The target was the integrase core domain protein from bacteria.

Target sequence: MKEESLVVKIRRRRKYNSYQGELSMAPENLFNRDFHADKPNEKWLTDITEFSIPSGKGYLSPAIDCFDGMPVSWRMGVSPNANLVNAMLRDAVNTLDPEEKAMIHSDRGCHYQWPEWIKIVNDAGLTRSMSRKGCSPDNAACEGFFGHLKNEMFYNRSWEGCSIAELKCEIDSYIRWYCTDRIKSTLGGLSPLQHRKELGVAV

Starting binder sequence: QEEEEEEEREQFIKEMELMLEFQREKVKELGSEEAEELYEEFYEDMKKIAKAGLDVDDAYDAGEKIFEKFMDEVEDVLEEREQ

Predicted structure:
Amino acid sequence: MKEESLVVKIRRRRKYNSYQGELSMAPENLFNRDFHADKPNEKWLTDITEFSIPSGKGYLSPAIDCFDGMPVSWRMGVSPNANLVNAMLRDAVNTLDPEEKAMIHSDRGCHYQWPEWIKIVNDAGLTRSMSRKGCSPDNAACEGFFGHLKNEMFYNRSWEGCSIAELKCEIDSYIRWYCTDRIKSTLGGLSPLQHRKELGVAV
Amino acid sequence: QEEEEEEEREQFIKEMELMLEFQREKVKELGSEEAEELYEEFYEDMKKIAKAGLDVDDAYDAGEKIFEKFMDEVEDVLEEREQ
Repeated sequence: MKEESLVVKIRRRRKYNSYQGELSMAPENLFNRDFHADKPNEKWLTDITEFSIPSGKGYLSPAIDCFDGMPVSWRMGVSPNANLVNAMLRDAVNTLDPEEKAMIHSDRGCHYQWPEWIKIVNDAGLTRSMSRKGCSPDNAACEGFFGHLKNEMFYNRSWEGCSIAELKCEIDSYIRWYCTDRIKSTLGGLSPLQHRKELGVAV
Repeated sequence: QEEEEEEEREQFIKEMELMLEFQREKVKELGSEEAEELYEEFYEDMKKIAKAGLDVDDAYDAGEKIFEKFMDEVEDVLEEREQ
């Protein structure tokens, strides 16, 4: 039962050098179970989920904004690799105003640790955060989003004779509907986009 | 098409070399001979991937599995050191 003051005592021991966090191969978990955000583009969560259909497998990589659960970008591919997540991240970065510096949180997947991923993050001035080994629920917003998508669009229907391209179209249509029309009780009965419009956020 | 495939392979090799260099520096900062031995195995496995002639998606997939193993093993070493 170790309960430790998270940061202060260790940082004070090493405050005069750059060794903070150097004892880890991965970035710190900066979310620390705090998924609250006061405004858009402060905290993003990302993960990959698989869709299996008779014609093959598809993978979805979104960035989900903790502010309102909005998928700010998404990409689909046939491999859950660096190309997929890098493309998604470039799209997400392109949605930012120059002063917006989101923190992006992921699991420990190596596709989030390849140099191009890190370069995209650094060039945009963003901050990386990663789950600790063996920890779960740090990605609850993605799990919730994937659950809604799969239960509402994917499960309980047949994909016989459907291509991966058709699956991608269905997923893309669902996500656009999710952003524009799907009402969320946590947003006062508004969709993510409707809620942002009431707040005066772009589009 | 053959030019696009060659460009993708060159990009993978560049990414791999940067990853190897980055991880080498991180491992050296740890000051652990065990972690350096794990790095040498990681290095050799990644070089094999680069020489295997895989298409880029397969090369990334294989490299990611090797990387995950390396990271887990180094973290186990670090956890044992703290106990």

All structures and binding outcomes described here came from computational prediction, not from measurement.

The first round combined E15Q, L30F and E64Y. In the starting binder, which served as the reference, Glu15 lay against the target's Trp114 and Glu116, Leu30 against its Leu23, and Glu64 among its Asn81, Cys110, His111 and Trp114, with a hydrogen bond to the Ala82 backbone. Versus the reference, the variant was predicted to bind worse. It had no reliable placement on the target. A bulky tyrosine may have crowded the site around position 64, although no change was isolated.

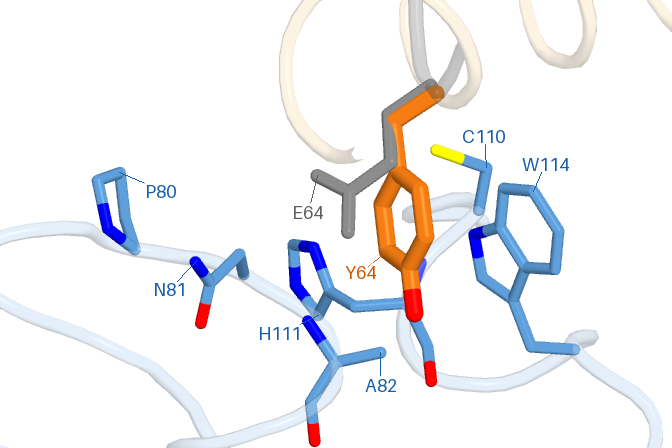
E64Y overlaid on the earlier pose near target Asn81, Ala82, Cys110 and Trp114, with the old side chain gray, the new one orange and target residues blue. Dashes in these pictures mark polar contacts in a single prediction; the discussion ignores those that don't recur across predictions.

The next round made K26F, E29G and D57R. Lys26 had rested on the target's Met25, Glu29 had no lasting partner, and Asp57 touched the target's Ser79 and hydrogen-bonded to its Asn81. Modelled binding moved sharply downward, and the pose became uncertain. Charge reversal at 57 and a helix-weakening glycine at 29 were both plausible causes.

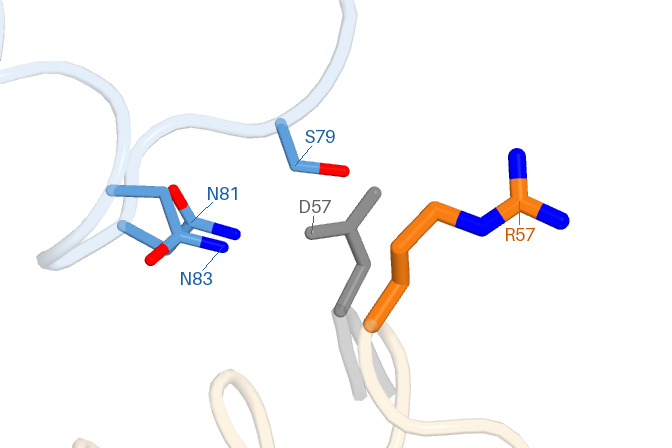
D57R overlaid on the earlier pose beside target Ser79, Asn81 and Asn83.

Round three tested M71L, at a methionine in the third helix that contacted the target's Met25. For predicted binding, the change was beneficial, and the variant became the reference. Leu71 kept that contact while the binder shifted: Phe12 and Phe67 reached the target's Trp114 and Asp61 hydrogen-bonded to its Ser79, whereas Met46 left Trp114 and Asp57 left Ser79. The less flexible, branched leucine may have favored a better seating of the helices.

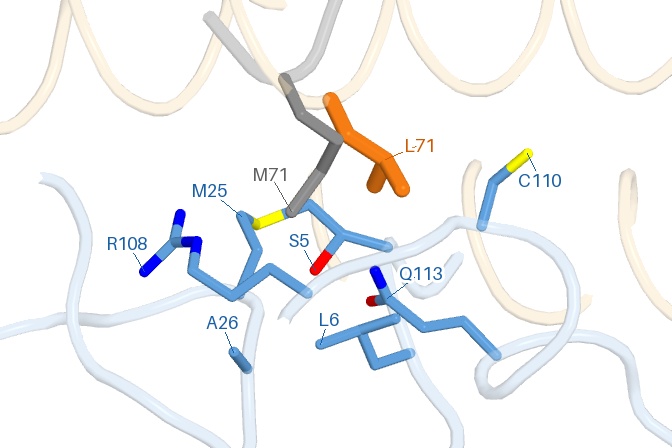
M71L with target Met25, Arg108, Cys110 and Gln113.

D57E then lengthened an aspartate that hydrogen-bonded to the target's Asn83 and, through its own backbone, to Asn81. The variant was predicted to bind far worse than the reference. Glu57 bonded to Asn81 but not to Asn83. Since the charge was unchanged, the additional methylene probably spoiled the local hydrogen-bond geometry.

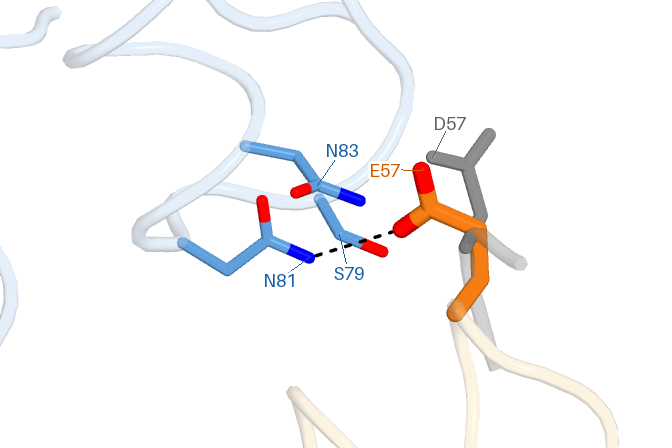
D57E with target Ser79, Asn81 and Asn83.

In round five, Y60Q replaced a tyrosine that lay across the target's Asn81, Ala82, Asn83 and Trp114. Computed binding fell steeply, and no dependable pose emerged. In this version of the binder, the aromatic ring appeared to supply packing that glutamine could not replace.

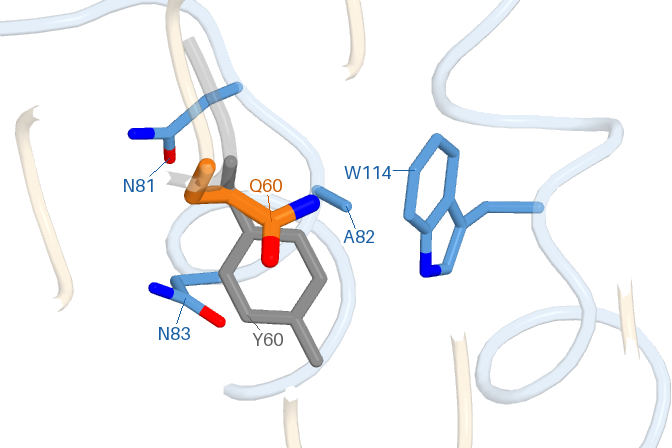
Y60Q with target Asn81, Ala82, Asn83 and Trp114.

Round six brought together M16V, F22M and E64D. Met16 only grazed the target's Trp114, and Phe22 had no consistent contact. Glu64 lay against the target's Asn81, Cys110, His111 and Trp114, hydrogen-bonding to Trp114 and the Ala82 backbone. The set was beneficial for predicted binding and was carried forward. In the shifted pose, Val16 remained marginal, Met22 settled on the target's Pro115 and Ile118, and Met46 returned to Trp114. Asp64 kept both hydrogen bonds but no longer packed against His111 or Trp114. The added nonpolar contact and the shorter acid could each have helped.

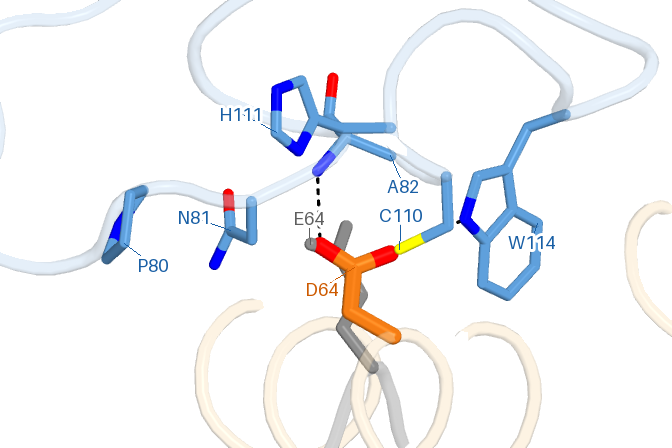
E64D with target Asn81, Ala82, Cys110, His111 and Trp114.

E15Q, E29K and E68Q followed. Glu15 touched the target's Trp114, Pro115 and Glu116, bonding to the Glu116 backbone despite their shared negative charge. Glu29 was unengaged, and Glu68 touched the target's Cys110. The variant was predicted to bind about as well as the reference, which was retained. Gln15 kept the backbone bond without the repulsion but lost Pro115, while Lys29 found no partner. Gln68 added a bond to the Cys110 backbone, and Val16 closed on Trp114. These contacts did not explain the lack of improvement.

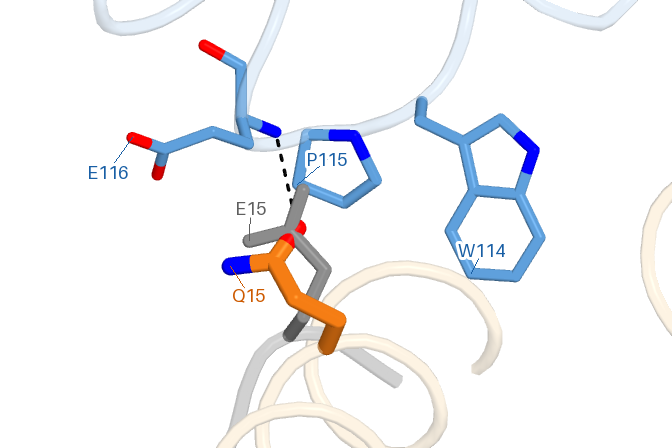
E15Q with target Trp114, Pro115 and Glu116.

Round eight introduced M46F, F70D and E75D. Met46 had contacted the target's Trp114, Phe70 had brushed its Met25, and Glu75 had formed a salt bridge with its Arg108. Modelled binding moved far downward, leaving no credible pose. Charge at the formerly hydrophobic position 70 may have disturbed the helical bundle, though a bulkier residue at 46 or a shorter reach to Arg108 could also have contributed.

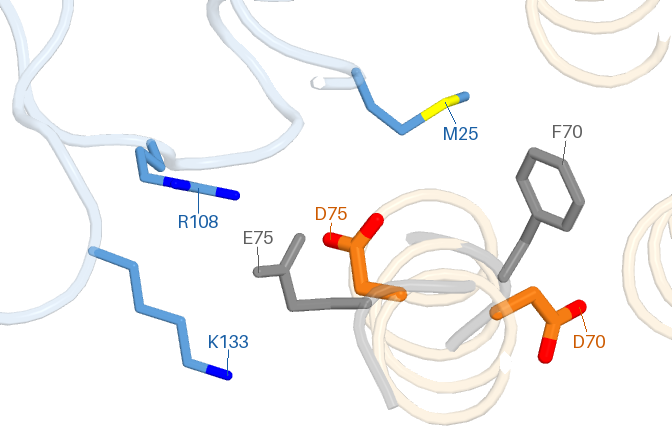
E75D and F70D overlaid on the earlier pose near target Met25, Arg108 and Lys133.

Round nine applied E15Q alone, at the glutamate adjoining the target's Trp114, Pro115 and Glu116. For predicted binding, the change was neutral, and it was not kept. The pose shifted, and Gln15 again preserved the bond to the Glu116 backbone while losing Pro115. The neighboring like charges apparently cost little, perhaps because water screened them.

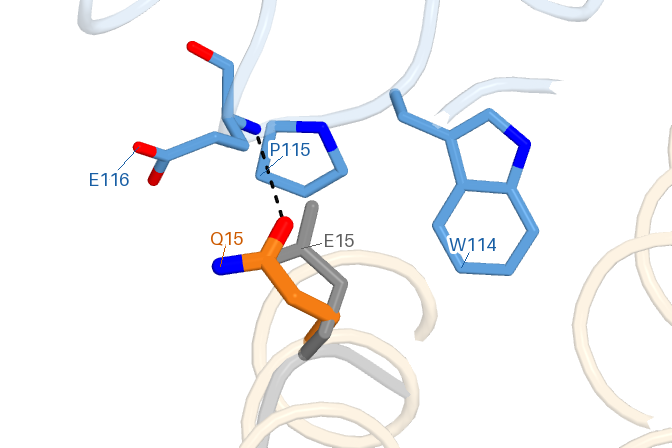
E15Q with target Trp114, Pro115 and Glu116, the old binder overlaid on the new pose.

In round ten, E15Q was joined by Y60G and R81L. Glu15 retained its contacts around the target's Glu116, Tyr60 covered the target's Asn81 to Asn83 and Trp114, and the binder's Arg81 scarcely reached the target's Ile10. The variant was predicted to bind much worse than the reference and could not be placed with confidence. As E15Q alone had been neutral, suspicion fell mainly on glycine at 60, which removed the side chain and would be expected to loosen the helix.

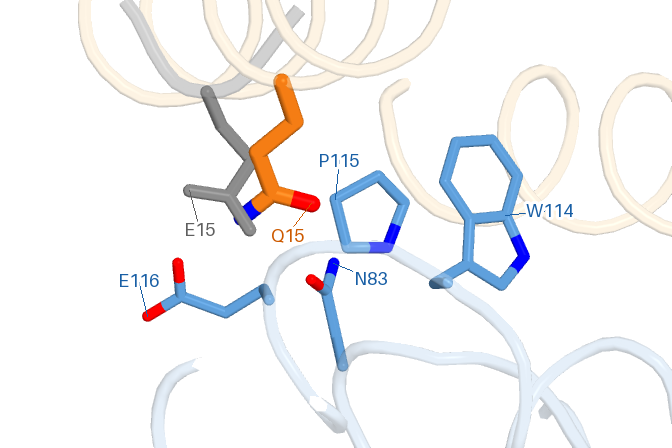
E15Q with target Asn83, Trp114, Pro115 and Glu116.

F12W next enlarged a phenylalanine that rested on the target's Trp114. Computed binding moved downward. Trp12 made only glancing contact with Trp114, Asp64 lost the target's Asn81 and its bond to the Ala82 backbone, and Glu68 lost Cys110. The larger ring probably fitted poorly, with effects that spread to the third helix.

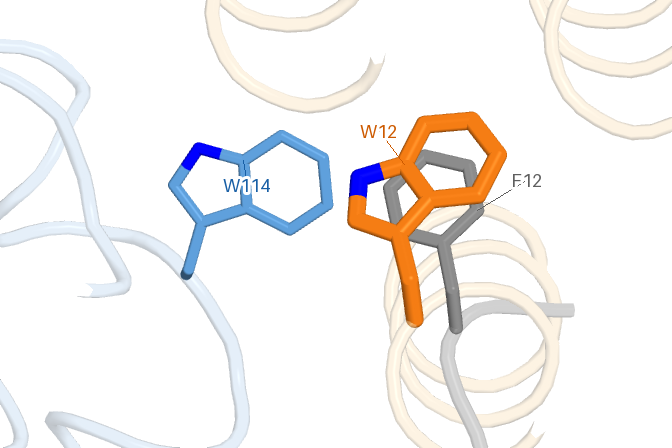
F12W beside target Trp114.

Round twelve combined E29K, A50V and Y60Q. Neither Glu29 nor Ala50 engaged the target persistently, while Tyr60 still spanned its Asn81, Ala82, Asn83 and Trp114. Together the changes were beneficial for predicted binding, and this variant became the reference. Gln60 touched only Asn81 and Asn83, Lys29 skimmed the target's Leu23, and Val50 stayed off the interface. As the binder repositioned, Val16 gained the target's Trp114, Leu30 gained its Met25, and Asp76 formed a salt bridge with its Lys133. Phe12 and Met46 left Trp114, and Asp57 lost its bond to Asn83. Given the steep fall with Y60Q in round five, glutamine seemed acceptable only in this altered setting, where other contacts may have compensated for the missing ring.

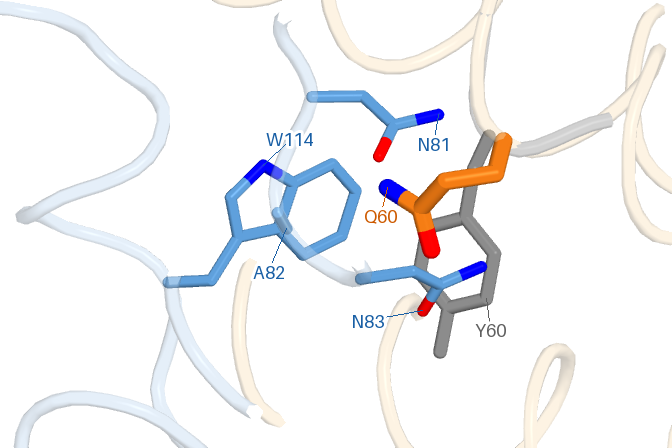
Y60Q with target Asn81, Ala82, Asn83 and Trp114, the old binder overlaid on the new pose.

E15Q was then tested on the new background, where Glu15 still met the target's Trp114, Pro115 and Glu116. The variant was predicted to bind as well as the reference and was not adopted. Gln15 kept these contacts and the backbone bond, and a shift brought Leu71 onto the target's Met25. Either side chain seemed able to do the job at position 15.

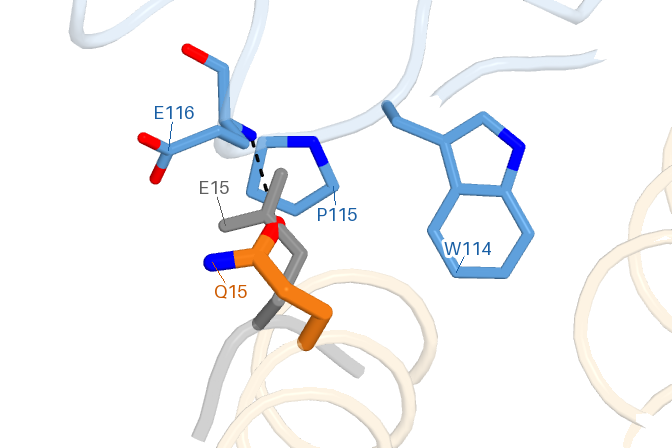
E15Q with target Trp114, Pro115 and Glu116.

Round fourteen added K26R and L30I to E15Q. Glu15 sat as before, Lys26 lay on the target's Met25 and bonded to its backbone, and Leu30 covered the target's Leu23 and Met25. Modelled binding moved neither up nor down, so the reference stood. Gln15 preserved its contacts, Arg26 bonded to the Leu23 backbone instead, and Ile30 kept only a faint touch on Leu23. Met22 traded the target's Ile118 for Met25, Val74 left Met25, and Glu75 reached the target's Lys133. Gains and losses appeared to cancel.

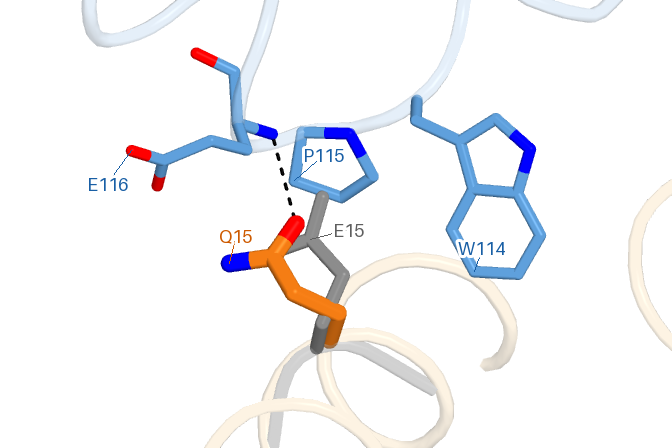
E15Q with target Trp114, Pro115 and Glu116, the old binder overlaid on the new pose.

Round fifteen made L30R, L71V and L78I. Leu30 had contacted the target's Leu23 and Met25, Leu71 its Cys110, and Leu78 its Leu23. For predicted binding, the set was strongly detrimental. None of the new residues held a stable contact. Met22 also lost the target's Ile118, and Lys26 its bond to the Met25 backbone, although Met46, Asp57 and Gln60 regained Trp114, Asn83 and Ala82, respectively. A charged residue and two beta-branched ones probably failed to reproduce the leucines' nonpolar packing, but their individual effects could not be separated.

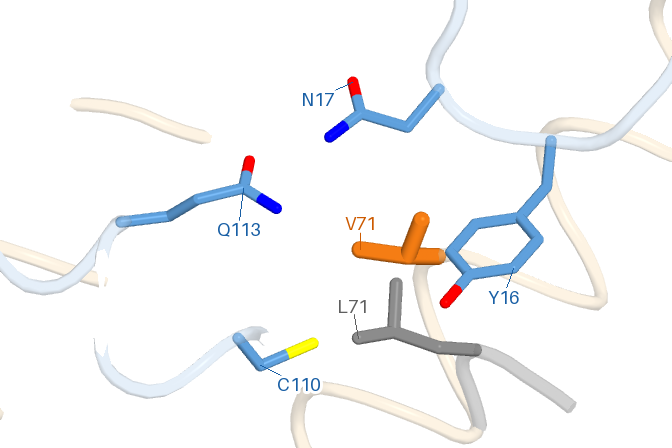
L71V with target Tyr16, Asn17, Cys110 and Gln113.

The best design was therefore that of round twelve, carrying M16V, F22M, E29K, A50V, Y60Q, E64D and M71L. It had a confidently modelled interface and was predicted to bind far better than the starting binder.

Final binder sequence: QEEEEEEEREQFIKEVELMLEMQREKVKKLGSEEAEELYEEFYEDMKKIVKAGLDVDDAQDAGDKIFEKFLDEVEDVLEEREQ

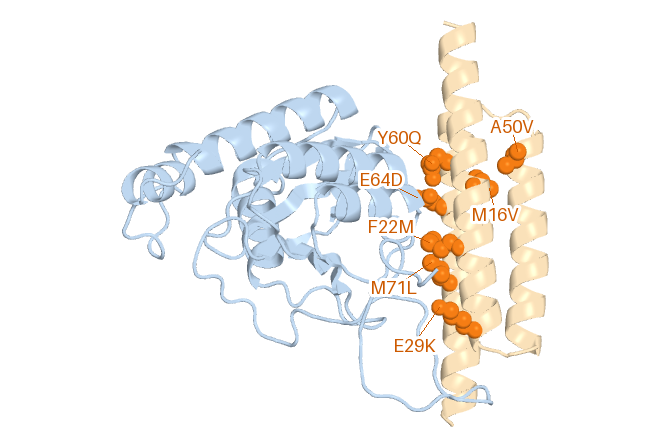
The final complex, with the target pale blue, the binder pale orange and side chains differing from the start shown as orange spheres.

Overall, the predictions favored nonpolar cover of two target surfaces. The binder's Val16, Leu18, Met19, Met22 and Phe67 covered the region of Trp114, Pro115 and Ile118, while Leu30, Val74 and Leu78 covered Leu23 and Met25. Leucine at 71, ultimately against the target's Cys110, was the only improvement shown by a single change.

Polar binder residues completed the favored interface. Asp61 bonded to the target's Ser79 and Asn81, Asp64 to its Trp114 and Ala82 backbone, and Lys26 to its Met25 backbone, while the acids at 75 and 76 paired with its Arg108 and Lys133. Position 15 accepted glutamate or glutamine, and position 60 accepted tyrosine or, only in the later setting, glutamine.

The predictions argued against tryptophan at 12 and a longer acid at 57. Less certainly, because these were tested only in combinations, they disfavored tyrosine at 64, arginine at 57, glycine within the helices, charge at the hydrophobic positions 30 and 70, and beta-branched residues at 71 and 78.